# Designing a nanobody against a phage protein

The target is a phage protein, or possibly one domain of it. Its site is a mostly helical surface where aromatic and aliphatic side chains lie among charged ones.

Target sequence: MKPSDDYYYQLDAAYQRKVDWQAGYEIALDEVAMEIDNDLKQGDQTHYHELTEMLCDNDNFWLAIGSGASYEPYRQEAIKKIAKRELHARMNDYDPD

Starting nanobody: EVQLVESGGGLVQPGGSLTLSCAASGFTISNDIMAWYRQAPGKKRELVAGISPGGRTAYDDSVKGRFTISRDNAKNSVYLQMNSLRAEDTAVYYCARRNLGTNPSEDDVWGQGTLVTVSS

Numbering is sequential along each chain and follows no antibody scheme. All structures and outcomes here are predictions from a structural model, unverified by experiment. Each round makes substitutions in the running best, initially the starting nanobody.

1. The substitutions are I to L at position 33, in CDR1, and R to D at position 98, in CDR3. Binder I33 rests against target T52, C56, F61 and W62, and R98 against target I65. Predicted binding is greatly reduced, and both are discarded. The model finds no reliable pose; a carboxylate beside nonpolar I65 may be responsible.

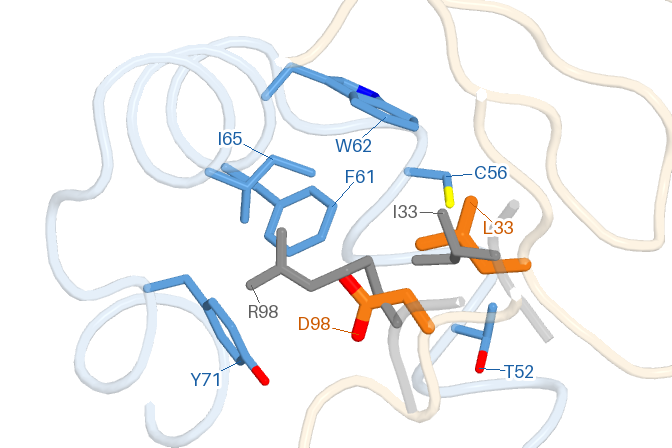
I to L at position 33 and R to D at position 98, old side chains gray and new orange, with target F61, W62 and I65 in blue. Only one of the repeated predictions is pictured each time, with dashes for its possible hydrogen bonds; the text follows the consensus of the predictions, so the two can differ.

2. CDR2 takes P to R at position 53 and R to W at position 56. The proline touches target T52, while the arginine forms salt bridges with target D57 and D59. By the model, the variant is far less likely to bind, and it is dropped. Its placement is uncertain, with crowding and lost charge pairing both plausible causes.

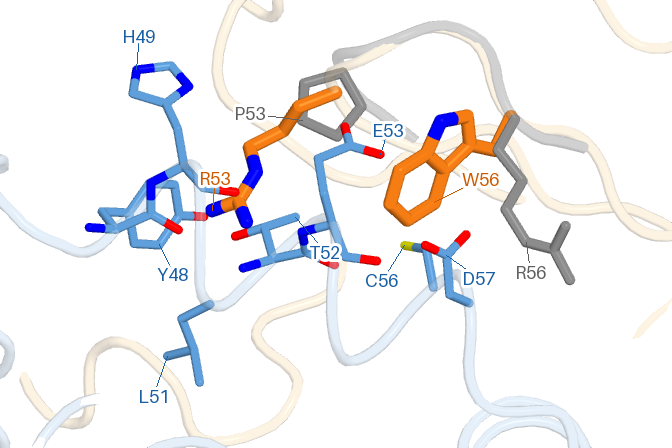
P to R at position 53 and R to W at position 56, overlaid on the earlier pose, with target T52, E53 and D57.

3. CDR3 takes G to Y at position 101 and N to D at position 103. The glycine backbone hydrogen-bonds to target K41 and R75; the asparagine has no steady partner. Predicted binding is improved, and this becomes the running best. Y101 lies against target L40, G43 and Y48, while D103 hydrogen-bonds to target S70 and the backbone of Y71 and E72. Together these gains probably outweigh repulsion from E72.

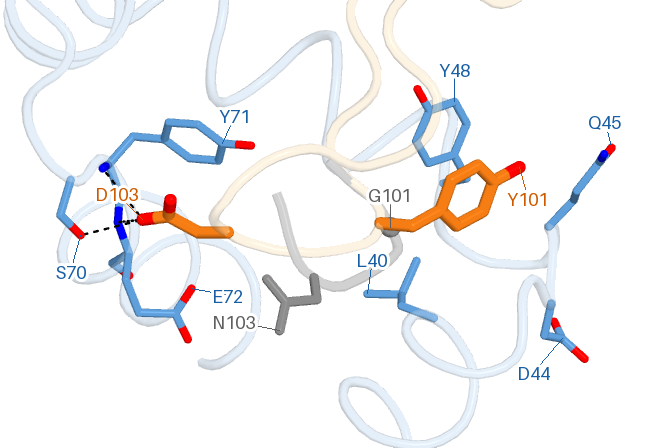
G to Y at position 101 and N to D at position 103, with target L40, Y48, S70 and E72.

4. This round makes S to R at position 52 and N to V at position 99. The serine hydrogen-bonds to target E53, and the asparagine touches target Y48. The pair is predicted to impair binding and is dropped. V99 still meets Y48, and R52 forms salt bridges with target E53 and D57. However, binder R56 loses its bridge to E53, suggesting that the arginines compete.

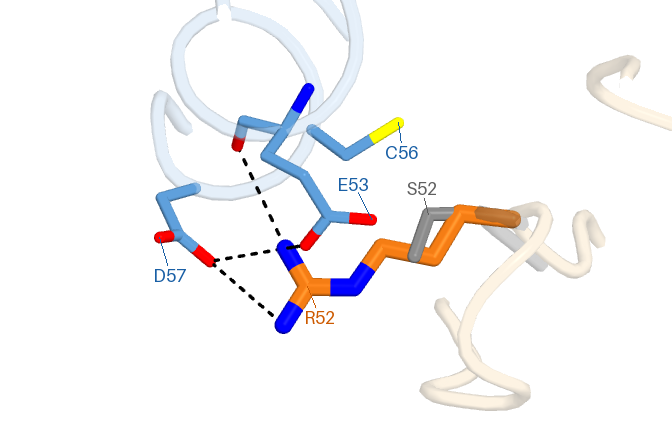
S to R at position 52, with target E53, C56 and D57.

5. Next come R to D at position 98 and Y to N at position 101, replacing residues that touch target I65 and target L40, G43 and Y48, respectively. Predicted binding falls sharply, and neither is kept. No dependable pose emerges; short polar side chains may cover these surfaces poorly.

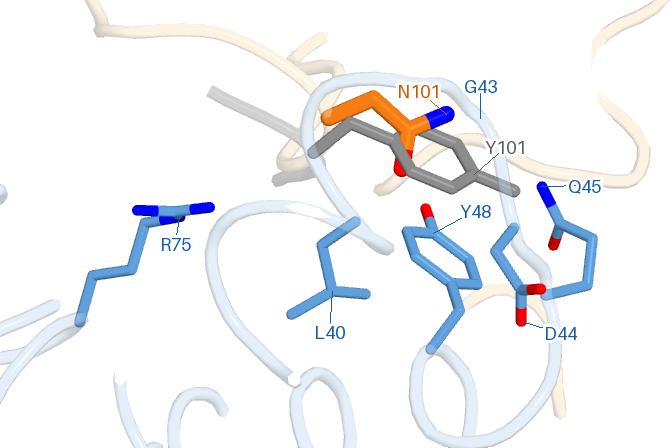
Y to N at position 101, with target L40, G43 and Y48.

6. P to H at position 53 accompanies D to M at position 103. The proline meets target T52, and the aspartate hydrogen-bonds along target S70 to E72. Predicted binding is greatly reduced, so the running best stands. The model cannot settle on a pose. Histidine may fit poorly, and the methionine side chain cannot replace those hydrogen bonds.

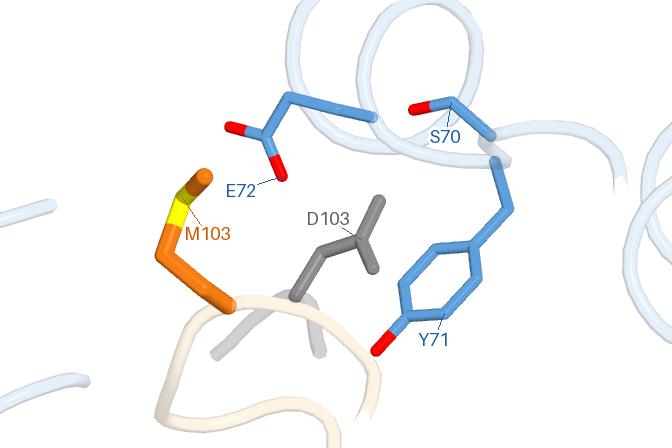
D to M at position 103, with target S70, Y71 and E72.

7. CDR1 takes N to I at position 31 and I to L at position 33. N31 grazes target Q45 and Y48, while I33 sits on target T52, C56, F61 and W62. The pair is predicted to improve binding and is carried forward. I31 rests on Q45, L33 keeps the old contacts except T52, and binder L100 gains contact with Y48. Better nonpolar fit may explain this, and the tolerance of leucine casts suspicion on D98 in round 1.

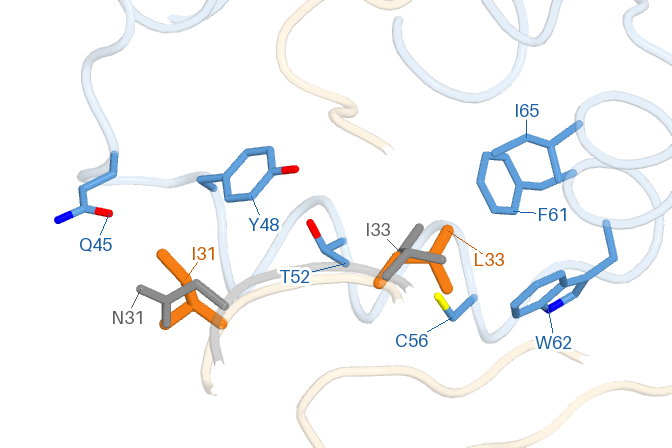
N to I at position 31 and I to L at position 33, with target Q45, Y48, F61 and W62.

8. The substitutions are A to M at position 58, in CDR2, and D to N at position 108, in CDR3. The alanine touches target W62; the aspartate has no lasting contact. Predicted binding is reduced, and both are discarded. M58 still meets W62, but binder Y37 loses its hydrogen bond to the target I65 backbone, perhaps because added bulk shifts the interface.

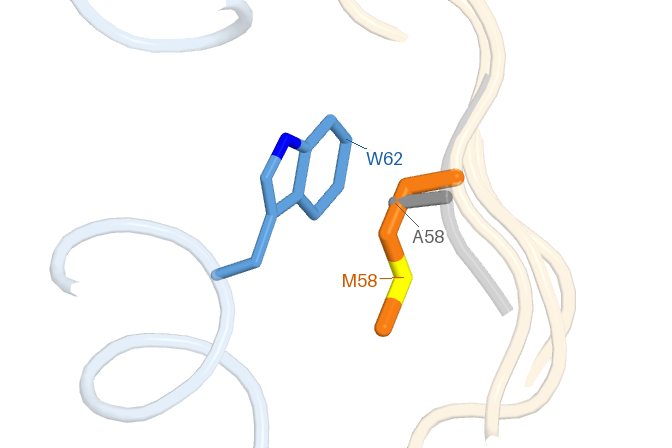
A to M at position 58, with target W62.

9. R to I at position 98 joins D to N at position 108. Only the arginine has a steady partner, target I65. Predicted binding is essentially unchanged, and the running best stays. The I98 backbone hydrogen-bonds to target Y48, while binder T102 and D103 lose hydrogen bonds to target Y71. Positive charge at 98 appears dispensable, and M58 becomes the likelier liability in round 8.

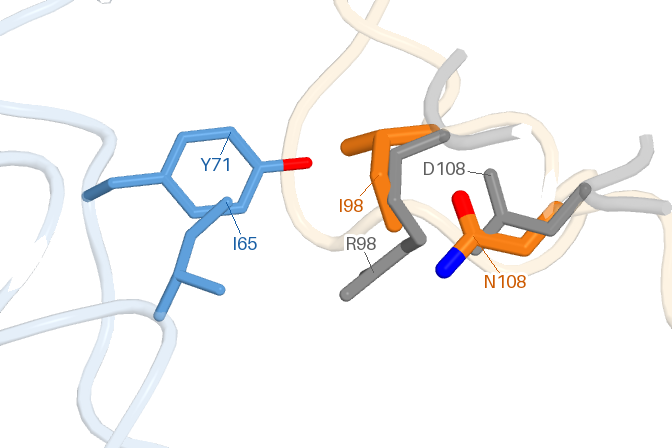
R to I at position 98 and D to N at position 108, with target I65 and Y71.

10. CDR2 takes G to E at position 54 and A to L at position 58. The glycine backbone hydrogen-bonds to target E53, and the alanine touches target W62. The model makes binding far less likely, and the pair is dropped. E54 bonds to target H49 instead, while L58 stays on W62. An acid near E53, or bulk against W62, may be costly.

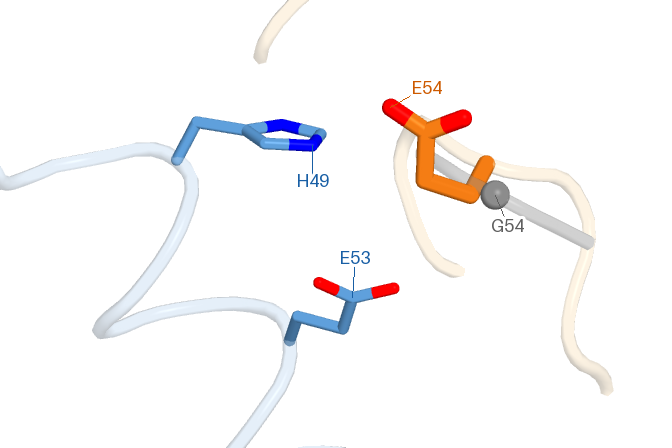
G to E at position 54, with target H49 and E53.

11. This round makes Y to S at position 101 and T to R at position 102. The tyrosine covers target L40, G43 and Y48; the threonine touches target K41. Predicted binding is about the same, and neither is adopted. R102 retains the K41 contact, and S101 hydrogen-bonds to the L40 backbone, possibly compensating for the missing ring.

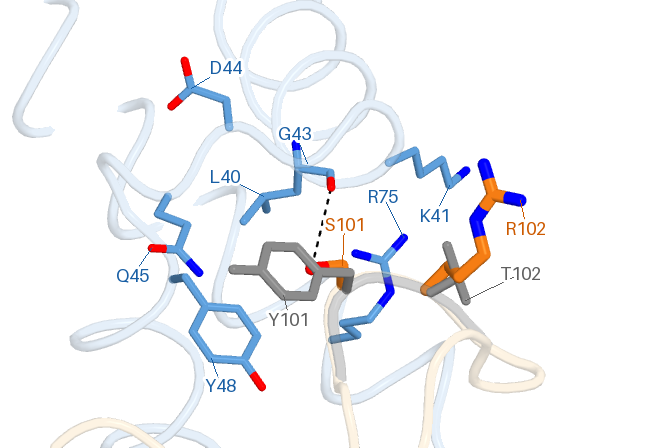
Y to S at position 101 and T to R at position 102, with target L40, K41 and Y48.

12. P to L at position 53 comes with S to G at position 105, in CDR3. The proline lies against target H49 and T52, and the serine brushes target Y71. Predicted binding is greatly reduced, and both are rejected. No reliable pose results; losing proline and gaining glycine may each loosen a loop.

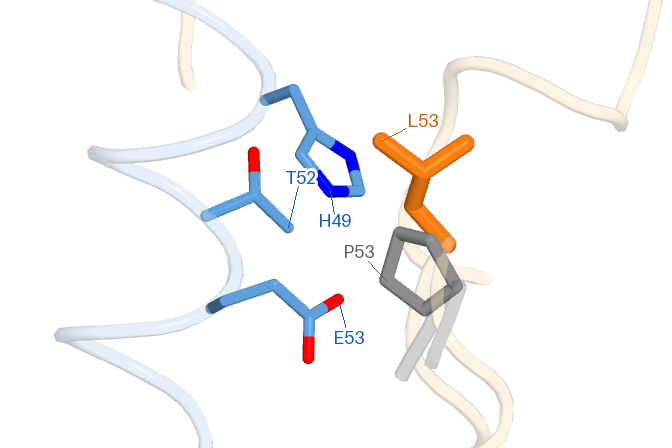
P to L at position 53, with target H49, T52 and E53.

13. CDR2 takes G to E at position 50 and G to V at position 54. G50 skims target W62, and the G54 backbone bonds to target E53. The pair is predicted to impair binding severely and is dropped. The variant cannot be placed with confidence, perhaps because these positions lack room for side chains.

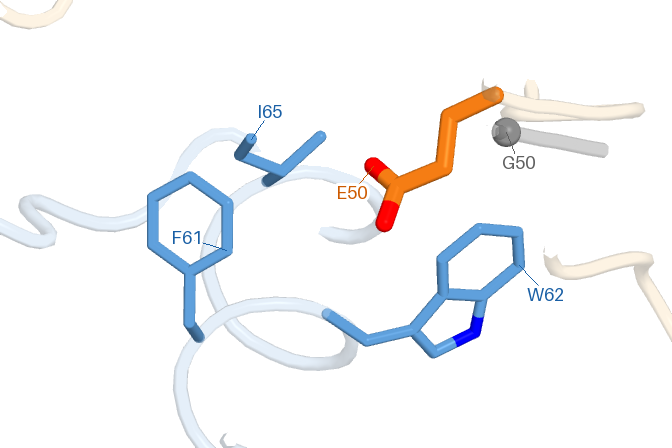
G to E at position 50, with target F61, W62 and I65.

14. Next are Y to F at position 101 and D to G at position 103. The tyrosine touches target L40, G43 and Y48, and the aspartate bonds along target S70 to E72. Predicted binding drops steeply, so the running best stands. F101 preserves the ring contacts, whereas G103 makes only a backbone hydrogen bond to target Y71. Losing aspartate is therefore the likelier cause.

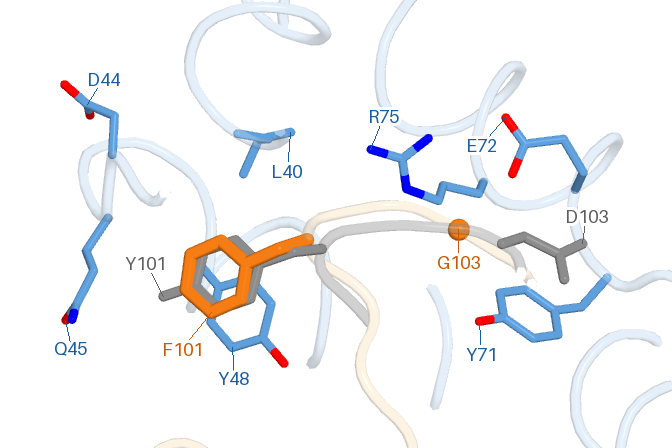
Y to F at position 101 and D to G at position 103, with target L40, Y48, Y71 and E72.

15. CDR3 takes R to F at position 98 and L to M at position 100. The arginine touches target I65; the leucine sits among target Y48, T52, L55, F61 and Y71. Predicted binding is improved, and both are kept. F98 spans target W62, I65 and Y71, while M100 additionally reaches target L51. Fuller hydrophobic packing probably outweighs hydrogen bonds lost by binder Y37 and G54.

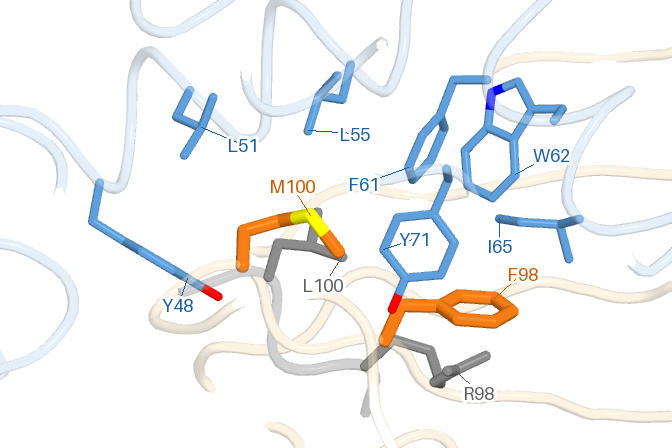
R to F at position 98 and L to M at position 100, with target L51, W62, I65 and Y71.

16. The substitutions are R to T at position 56 and N to D at position 99. The arginine forms salt bridges with target E53 and D57, while the asparagine lightly contacts target Y48 and Y71. By the model, binding is far less likely, and neither is kept. T56 hydrogen-bonds to E53, and D99 only grazes Y48. Removing a positive charge and adding a negative one probably suits this acidic target poorly.

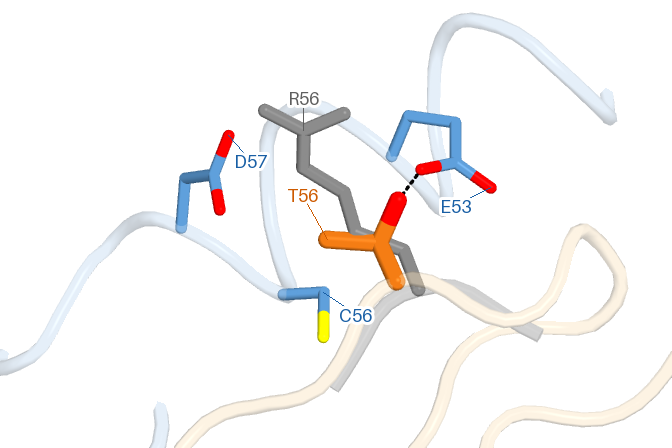
R to T at position 56, with target E53, C56 and D57.

The overall best design comes from round 15 and carries I31, L33, F98, M100, Y101 and D103. Its predicted binding is greatly improved over the start, and its interface is modelled with confidence.

Final nanobody: EVQLVESGGGLVQPGGSLTLSCAASGFTISIDLMAWYRQAPGKKRELVAGISPGGRTAYDDSVKGRFTISRDNAKNSVYLQMNSLRAEDTAVYYCARFNMYTDPSEDDVWGQGTLVTVSS

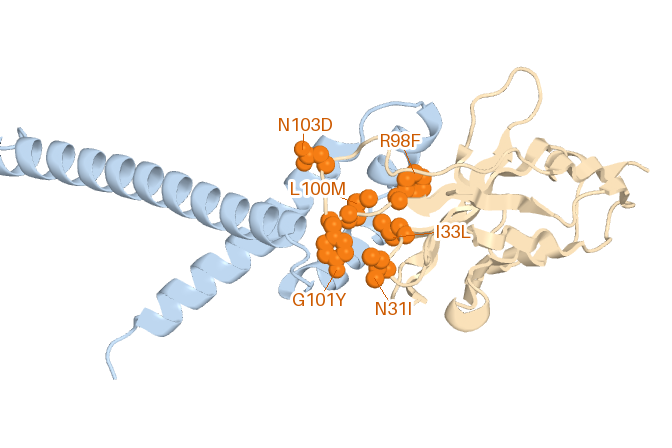
The final complex, with the target pale blue, the binder pale orange and side chains that differ from the start as orange spheres.

The predictions favor a hydrophobic center, with binder L33, F98 and M100 covering target L51, L55, F61, W62, I65 and Y71, although paired substitutions leave individual contributions uncertain. Around it, they favor binder R56 against target E53 and D57, and aspartate at position 103, which in the final model pairs with target K41 and R75. Tyrosine suits position 101, though serine is tolerated alongside R102. They also favor a compact CDR2 that keeps G50, S52, P53, G54 and A58. Larger side chains at those positions, an acid at 98 and the loss of R56 or D103 appear only in variants with reduced predicted binding, and are best avoided.